Interviewer: An isoleucine on a loop of the target, an amniote triacylglycerol lipase, sits among the side chains of a nanobody.

The target sequence is: MLMLWTFAVLLGAVAGREVCFDKLGCFSDDAPWSGTLDRPLKALPWSPAQINTRFLLYTNENPDNYQLITSDASNIRNSNFRTNRKTRIIIHGFIDKGEENWLSDMCKNMFRVESVNCICVDWKGGSRTTYTQATQNVRVVGAEVALLVNVLQVTDSGLCKIP

The starting nanobody is: QVQLVESGGGLVQAGGSLRLSCAASGRIDSNYAMGWFRQAPGKEREFVAVVMLRDGSTDYAHSVKGRFTISRDNAKNTVYLQMNSLKPEDTAVYYCAVKPPGALSEYDFYWGQGTQVTVSS

Here is the predicted structure of the unmutated complex.
């Protein structure tokens, strides 16, 4: 088992580089991710710990103060997340952070017209670097969001639709 | 609509200090961020420091943390980068940048023309 992992890493270095993270999968710097006309510089994403993706839940019950949620079903159940509401996920861009008031203002505007779960995805730990590195880091952010969405759907018995 | 002028670059010996200034013209409100990037020859432009204008929070690249300090004039529209304990590796063109709210990529930022910082050993 350990020897197969070591061998796969060495073969990955010859054909291209690759990193793998538990529950998130593997990420290479091969095309189309890098080494292309659009992304000519090769880079691997940072680890989930370095990026430190956080999910900041705002709801109609807590419009001013987020609750930190994770891809743990019991944490979600103990939050203001409600399965009978649409879920809106907002991901900030390069250099930004998830605590920005304009992000929470978007959530508050939604609360005026409907009851929703509004999740701001904070990845400032991975967004403040070179632009090339940030574009690779967002691949891990996307995998973390997908993991969260899967848990939200299982918690909702598969009825929740993420818009 | 936002124009940025950097100043304060120059030649300095290792261990020395420089203070960069960036004057912005145009409309900048509290939802903007202002910051510094640098580009060494043959390298991609990299993040150095940022101040978020709404809450005043700052952040730094790991390579400069503890040595560089970003600050903003109380009259706003001017940011500074105090660079202490300079190393030859800090040699680069330093760019001021302004990030409007909702910008997704660096192509949505406003950029200055850059100011050269050279740290001799």
């Amino acid at each position: 088992m350990l020897m197969l992992w070591t061998f796969a890493v060495l073969l990955g270095a010859v054909a291209g580089r690759e990193v793998c993270f538990d529950k998130l999968g593997c990420f290479s710097d091969d095309a189309p991710w890098s080494g292309t006309l659009d992304r000519p510089l090769k880079a691997l994403p940072w680890s989930p710990a370095q990026i430190n993706t956080r999910f900041l839940l705002y709801t109609n019950e807590n419009p001013d103060n987020y609750q930190l949620i994770t891809s743990d079903a019991s944490n979600i159940r103990n939050s203001n997340f409600r399965t009978n509401r649409k879920t809106r996920i907002i991901i900030h861009g390069f250099i930004d952070k998830g605590e920005e008031n304009w992000l929470s203002d978007m959530c508050k505007n939604m609360f005026r017209v409907e009851s929703v779960n509004c999740i701001c995805v904070d990845w400032k730990g991975g967004s403040r670097t070179t632009y090339t590195q940030a574009t690779q880091n967002v691949r891990v952010v996307g995998a973390e969001v997908a993991l969260l969405v899967n848990v939200l759907q299982v918690t909702d018995s598969g009825l929740c639709k993420i818009p | 609509q936002v124009q940025l002028v950097e100043s304060g670059g120059g030649l300095v010996q290792a261990g020395g200090s420089l203070r960069l200034s960036c004057a912005a013209s145009g409309r900048i409100d509290s939802n903007y961020a202002m910051g510094w990037f640098r580009q060494a020859p043959g390298k991609e432009r990299e993040f150095v420091a940022v101040v978020m204008l709404r809450d005043g929070s700052t952040d730094y690249a790991h390579s400069v943390k503890g040595r560089f300090t970003i600050s903003r004039d109380n009259a706003k529209n001017t940011v500074y980068l105090q660079m202490n304990s300079l190393k030859p590796e800090d040699t680069a063109v330093y760019y001021c940048a302004v990030k409007p709210p909702g910008a997704l990529s660096e192509y949505d930022f406003y950029w200055g023309q850059g100011t050269q910082v050279t740290v001799s050993s």

Numbering runs sequentially along each chain, without an antibody scheme. What surrounds that isoleucine?

Designer: The target's I95 meets the binder's F37, F47, V50 and F109, and its neighbor F94 shares this hydrophobic patch. Nearby, the target offers charged D96, K97, E100 and R128. Nothing here is measured: all structures and binding effects are a model's predictions.

Interviewer: The first trial is K99R, in the binder's CDR3. How does it fare?

Designer: It ranks worse. Arginine keeps the lysine's salt bridge to the target's D96 and adds contact with I95, but the binder's P101 loses the target's W102. The bulkier tip may displace the loop.

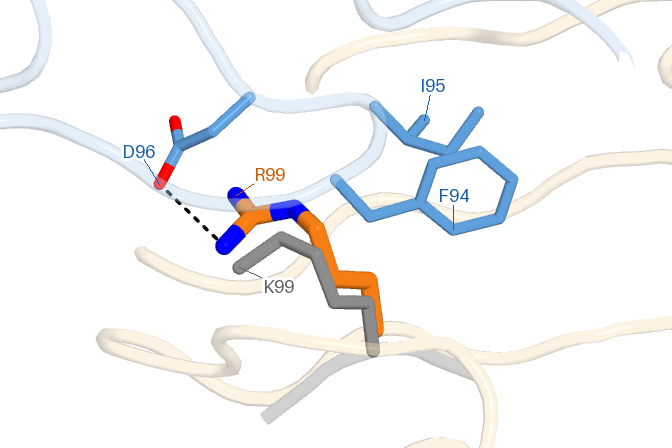
K99R is shown beside target F94, I95 and D96, with the old side chain gray, the new one orange and target residues blue. Here and below, any dashes link polar atoms that lie close in one sampled model; the text follows the consensus of the predictions, so the two can differ.

Interviewer: What about M52S+K99G, in CDR2 and CDR3?

Designer: The pair ranks far worse. Originally M52 rests against the target's E100 and K99 pairs with D96; now the binder cannot be placed reliably. Losing the salt bridge is a plausible cause, but this trial cannot separate the swaps.

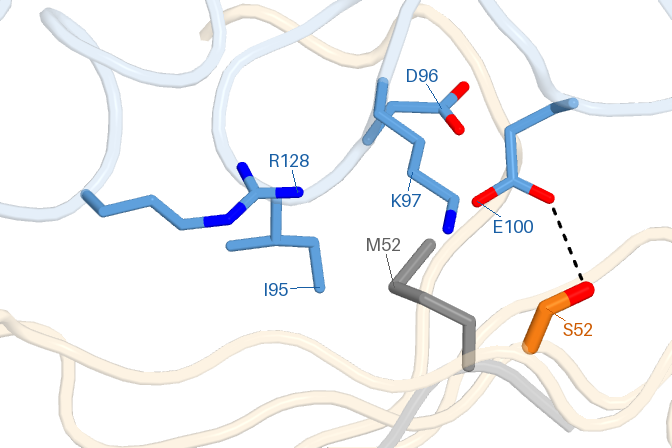
M52S is shown with target I95, D96, K97, E100 and R128.

Interviewer: And M52Y+R54Y, both in CDR2?

Designer: Predicted binding is essentially unchanged. Y52 keeps methionine's contact with the target's E100, reaches K97, and hydrogen-bonds to R128 and the I95 backbone. Y54 lies against the target's N101, as arginine does, and the binder's K99 gains a salt bridge to E100. The extra contacts bring no evident advantage.

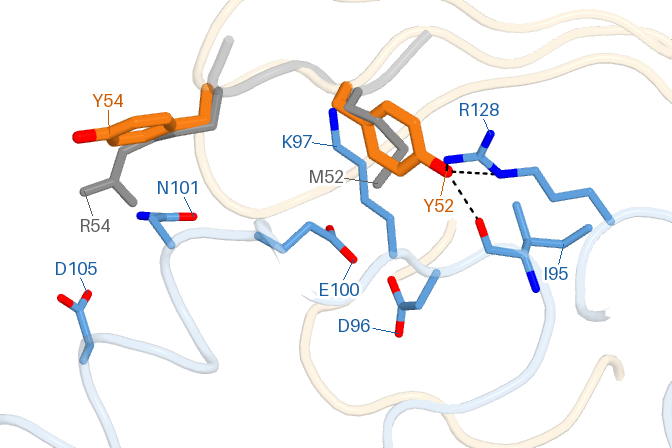
M52Y+R54Y is shown with target I95, K97, E100, N101 and R128 among the surrounding residues.

Interviewer: What does M52Y do alone?

Designer: It ranks about level with the start, still the best design so far. Tyrosine makes the same hydrogen bonds, while the binder's D55 loses its salt bridge to the target's K97, so gains and losses may cancel. By comparison, R54Y seems to matter little.

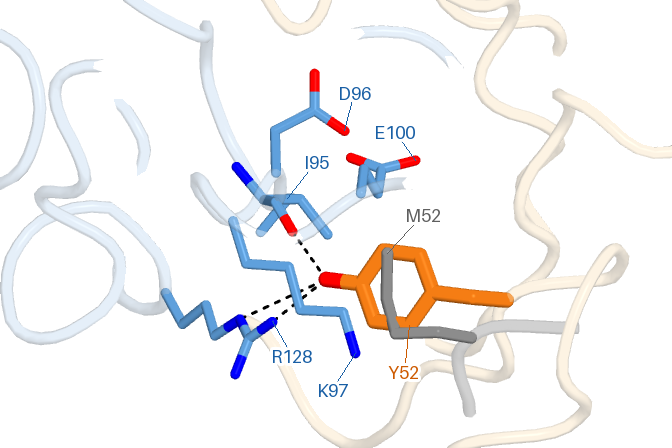
M52Y is shown with target I95, D96, K97, E100 and R128.

Interviewer: How about D55W, in the same loop?

Designer: The calculation disfavors it. Aspartate pairs with the target's K97, despite sitting near the like charge of E100. Tryptophan only grazes N101, apparently giving up a charge pair without finding a surface for its ring.

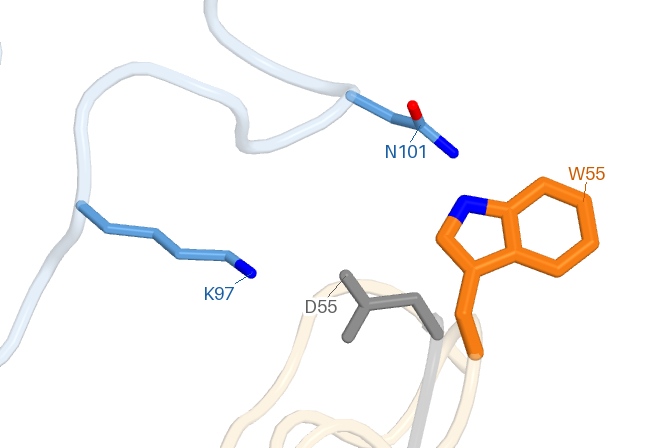
D55W is shown with target K97 and N101.

Interviewer: What happens with A103S, in CDR3?

Designer: It is predicted to be harmless. Either side chain merely brushes the target's G93, F94 and D96, which probably leaves the hydroxyl little to do. Elsewhere, the binder's K99 gains contact with I95 and its P101 loses W102. The swap is not kept.

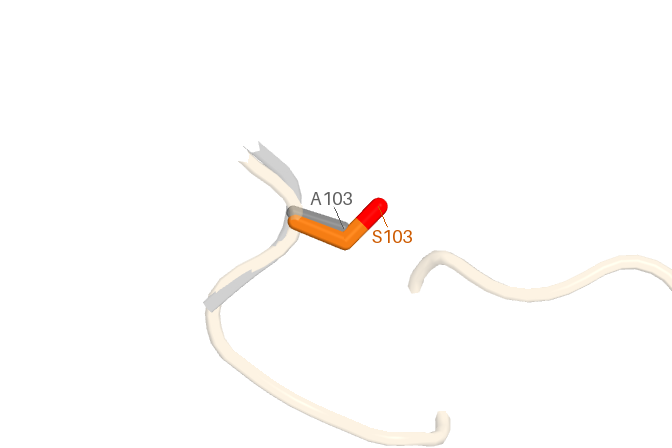
A103S is shown with no target residue close enough to be drawn.

Interviewer: And A103S+F109H, both in CDR3?

Designer: Predicted binding is sharply reduced. F109 originally lies against the target's F94 and I95, whereas this variant has no dependable bound position. Since A103S alone is tolerated, suspicion falls on histidine, whose polar ring is likely a poor match for that greasy surface.

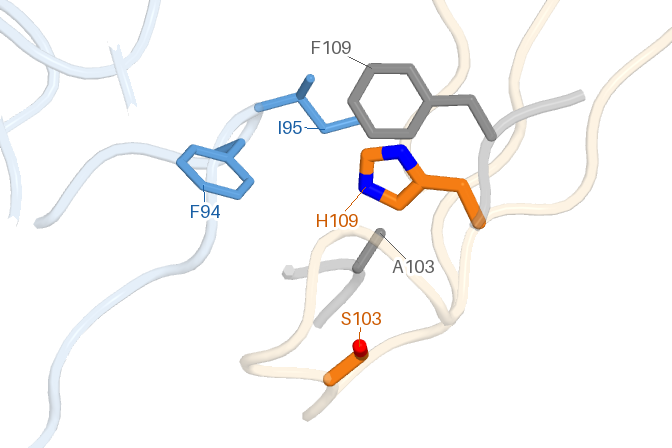
A103S+F109H is shown with target F94 and I95.

Interviewer: What does N31Q do in CDR1?

Designer: It ranks better and becomes the best design so far. Asparagine leans on the target's W102; glutamine, one carbon longer, hydrogen-bonds to D105 on the same helix. The binder's R54 also gains hydrogen bonds to the target's N101 and E99 backbone. The added reach plausibly explains the benefit.

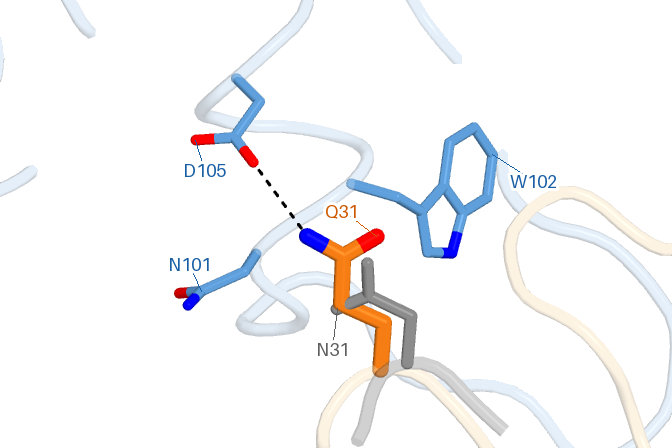
N31Q is shown with target N101, W102 and D105.

Interviewer: With Q31 in place, what about R54S?

Designer: The swap is predicted to stabilize the complex, and it is carried forward. Arginine's bonds to the target's E99 and N101 give way to a serine hydrogen bond with E100. A short donor may fit here more easily than a long, flexible arginine or the bulky tyrosine seen earlier.

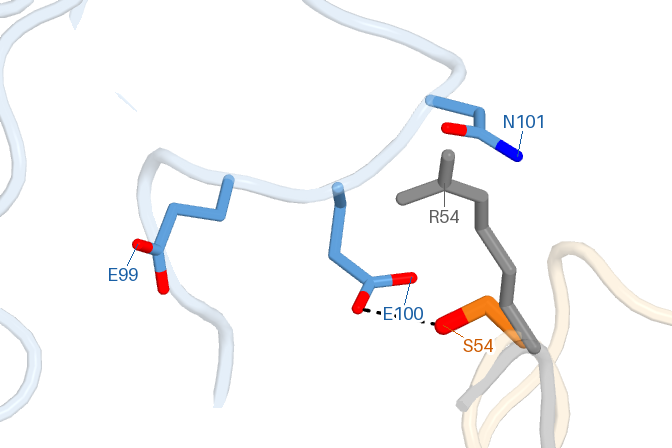
R54S is shown with target E99, E100 and N101.

Interviewer: How does M52S+L104F fare on top of those?

Designer: Predicted binding is improved, making this the best design so far. S52 replaces methionine's contacts with the target's K97 and E100 with a hydrogen bond to E100. In CDR3, F104 keeps leucine's backbone hydrogen bond to the target's F94 and also settles against H92 and G93. The binder's S54 gains contact with N101, and its S57 bonds to K97. Neither swap can take the credit alone, but serine is evidently acceptable here, which points toward K99G in the earlier pairing.

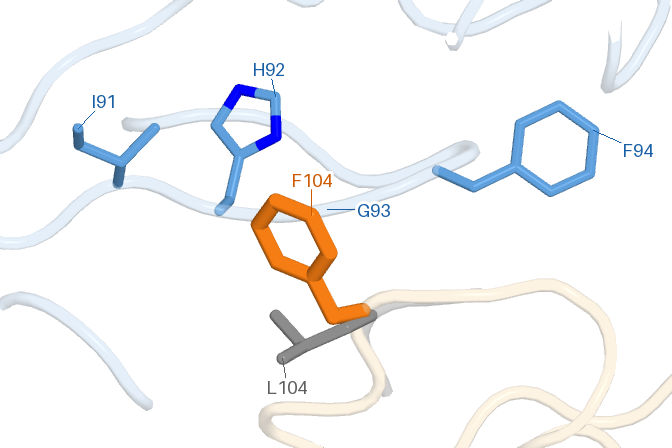
L104F is shown with target I91, H92, G93 and F94.

Interviewer: What about V50S, in CDR2?

Designer: It is strongly disfavored by the calculation. Valine fits against the target's I95 and R128, while serine scarcely reaches either. A smaller, polar side chain probably leaves a gap at the edge of the hydrophobic patch.

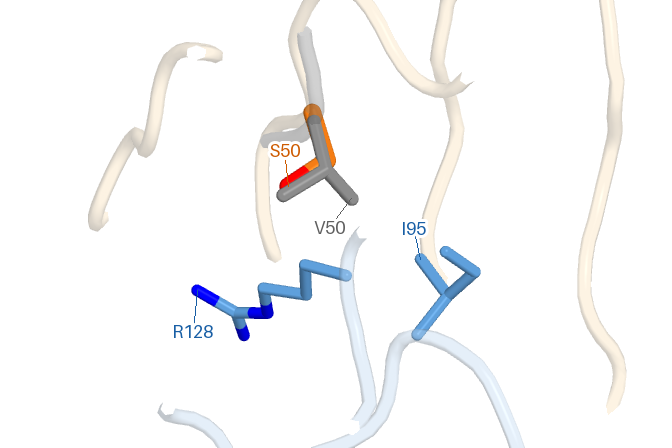
V50S is shown with target I95 and R128.

Interviewer: And F109G?

Designer: That is predicted to destabilize the complex greatly. The ring covering the target's F94 and I95 is gone, and glycine holds no lasting contact. The binder's Q31 also loses its bond to D105, and its K99 loses D96. As with the histidine variant, the result suggests that this phenylalanine steadies the wider interface.

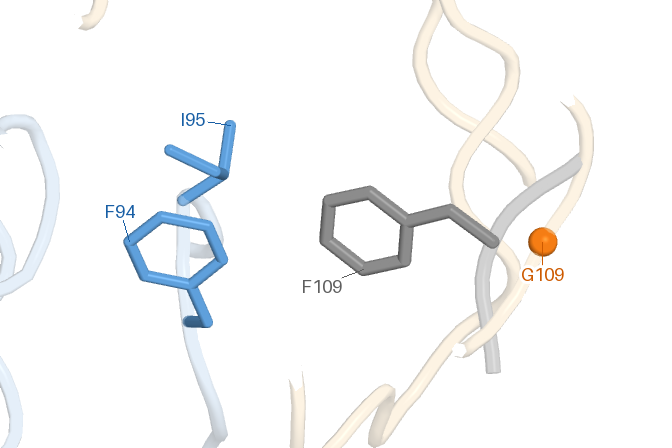
F109G is shown with target F94 and I95.

Interviewer: E106K reverses a charge in CDR3. What follows?

Designer: The ranking hardly moves, and glutamate stays. Both side chains lie along the target's F94 and Y131, so their carbon stems may matter more than their charges.

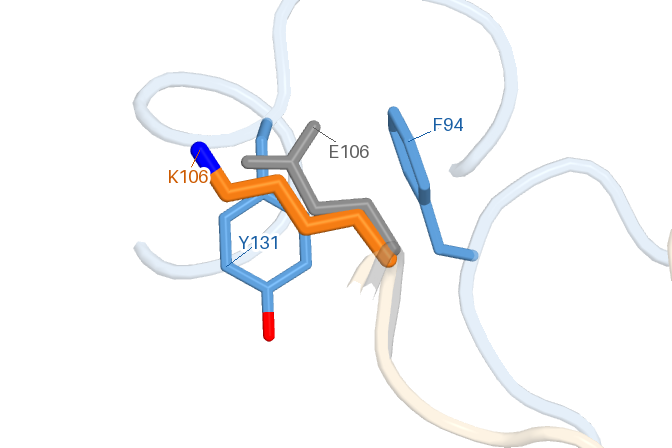
E106K is shown with target F94 and Y131.

Interviewer: What does K99A do?

Designer: It is predicted to be very harmful. Alanine touches the target's I95 but cannot form lysine's salt bridge with D96, and the binder's S57 loses its bond to K97. Given the arginine and glycine variants, this position appears to need both lysine's charge and its shape.

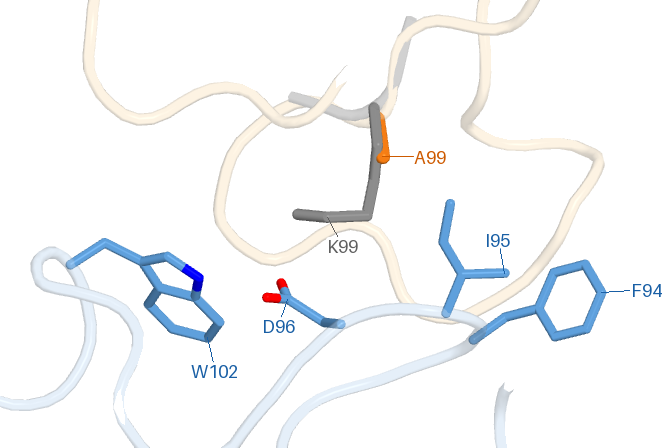
K99A is shown with target F94, I95, D96 and W102.

Interviewer: How about D59E+S105M, in CDR2 and CDR3?

Designer: The pair ranks worse than the best design so far. E59 still touches the target's R128 but lacks aspartate's salt bridge, while M105 meets Y131 as serine does. The lost charge pair is the likelier cause, though neither swap is isolated.

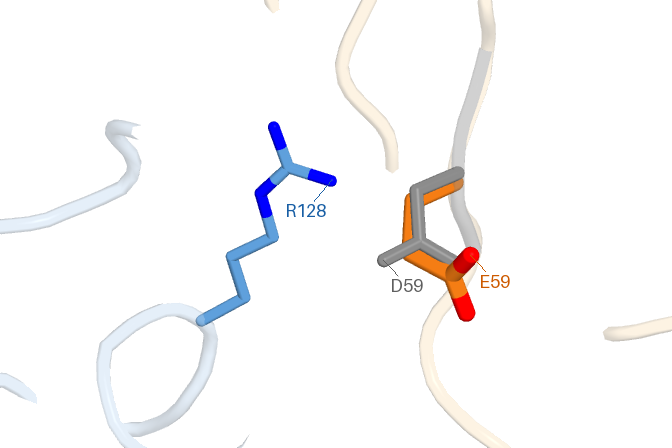
D59E is shown with target R128.

Interviewer: Which design comes out best overall?

Designer: The one carrying N31Q+M52S+R54S+L104F. It ranks far better than the start, and its interface is predicted with confidence.

Its sequence is: QVQLVESGGGLVQAGGSLRLSCAASGRIDSQYAMGWFRQAPGKEREFVAVVSLSDGSTDYAHSVKGRFTISRDNAKNTVYLQMNSLKPEDTAVYYCAVKPPGAFSEYDFYWGQGTQVTVSS

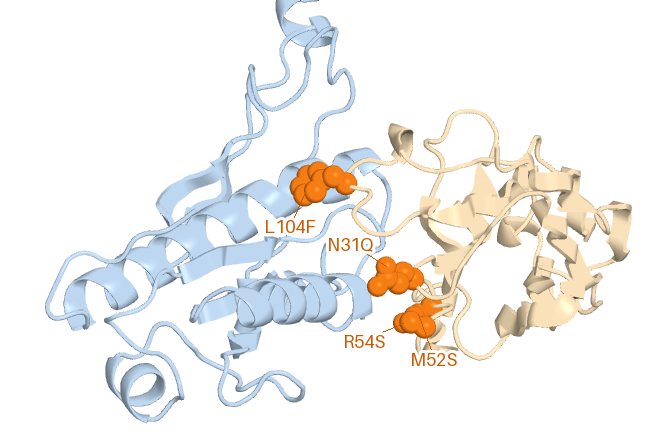
The whole final complex is shown with the target pale blue, the binder pale orange and side chains that differ from the start as orange spheres.

Interviewer: What does this target want from a binder?

Designer: The predictions favor hydrophobic cover for the target's F94 and I95, supplied by the binder's V50 and F109 alongside framework F37 and F47. Around that core, they favor matched charges: binder K99 with target D96, D55 with K97, and D59 with R128.

They also favor a glutamine at binder position 31 to reach the target's D105, and a serine at 54 to bond with E100. Serine at 52 and phenylalanine at 104 are favored as a pair. Framework E44 hydrogen-bonds to the target's T130 to T132 stretch, though no trial tests it, and binder positions 103 and 106 tolerate the swaps tried.

The calculation argues against small or polar replacements at binder positions 50 and 109, replacing the lysine at 99, a bulky ring at 55, and probably a longer acid at 59.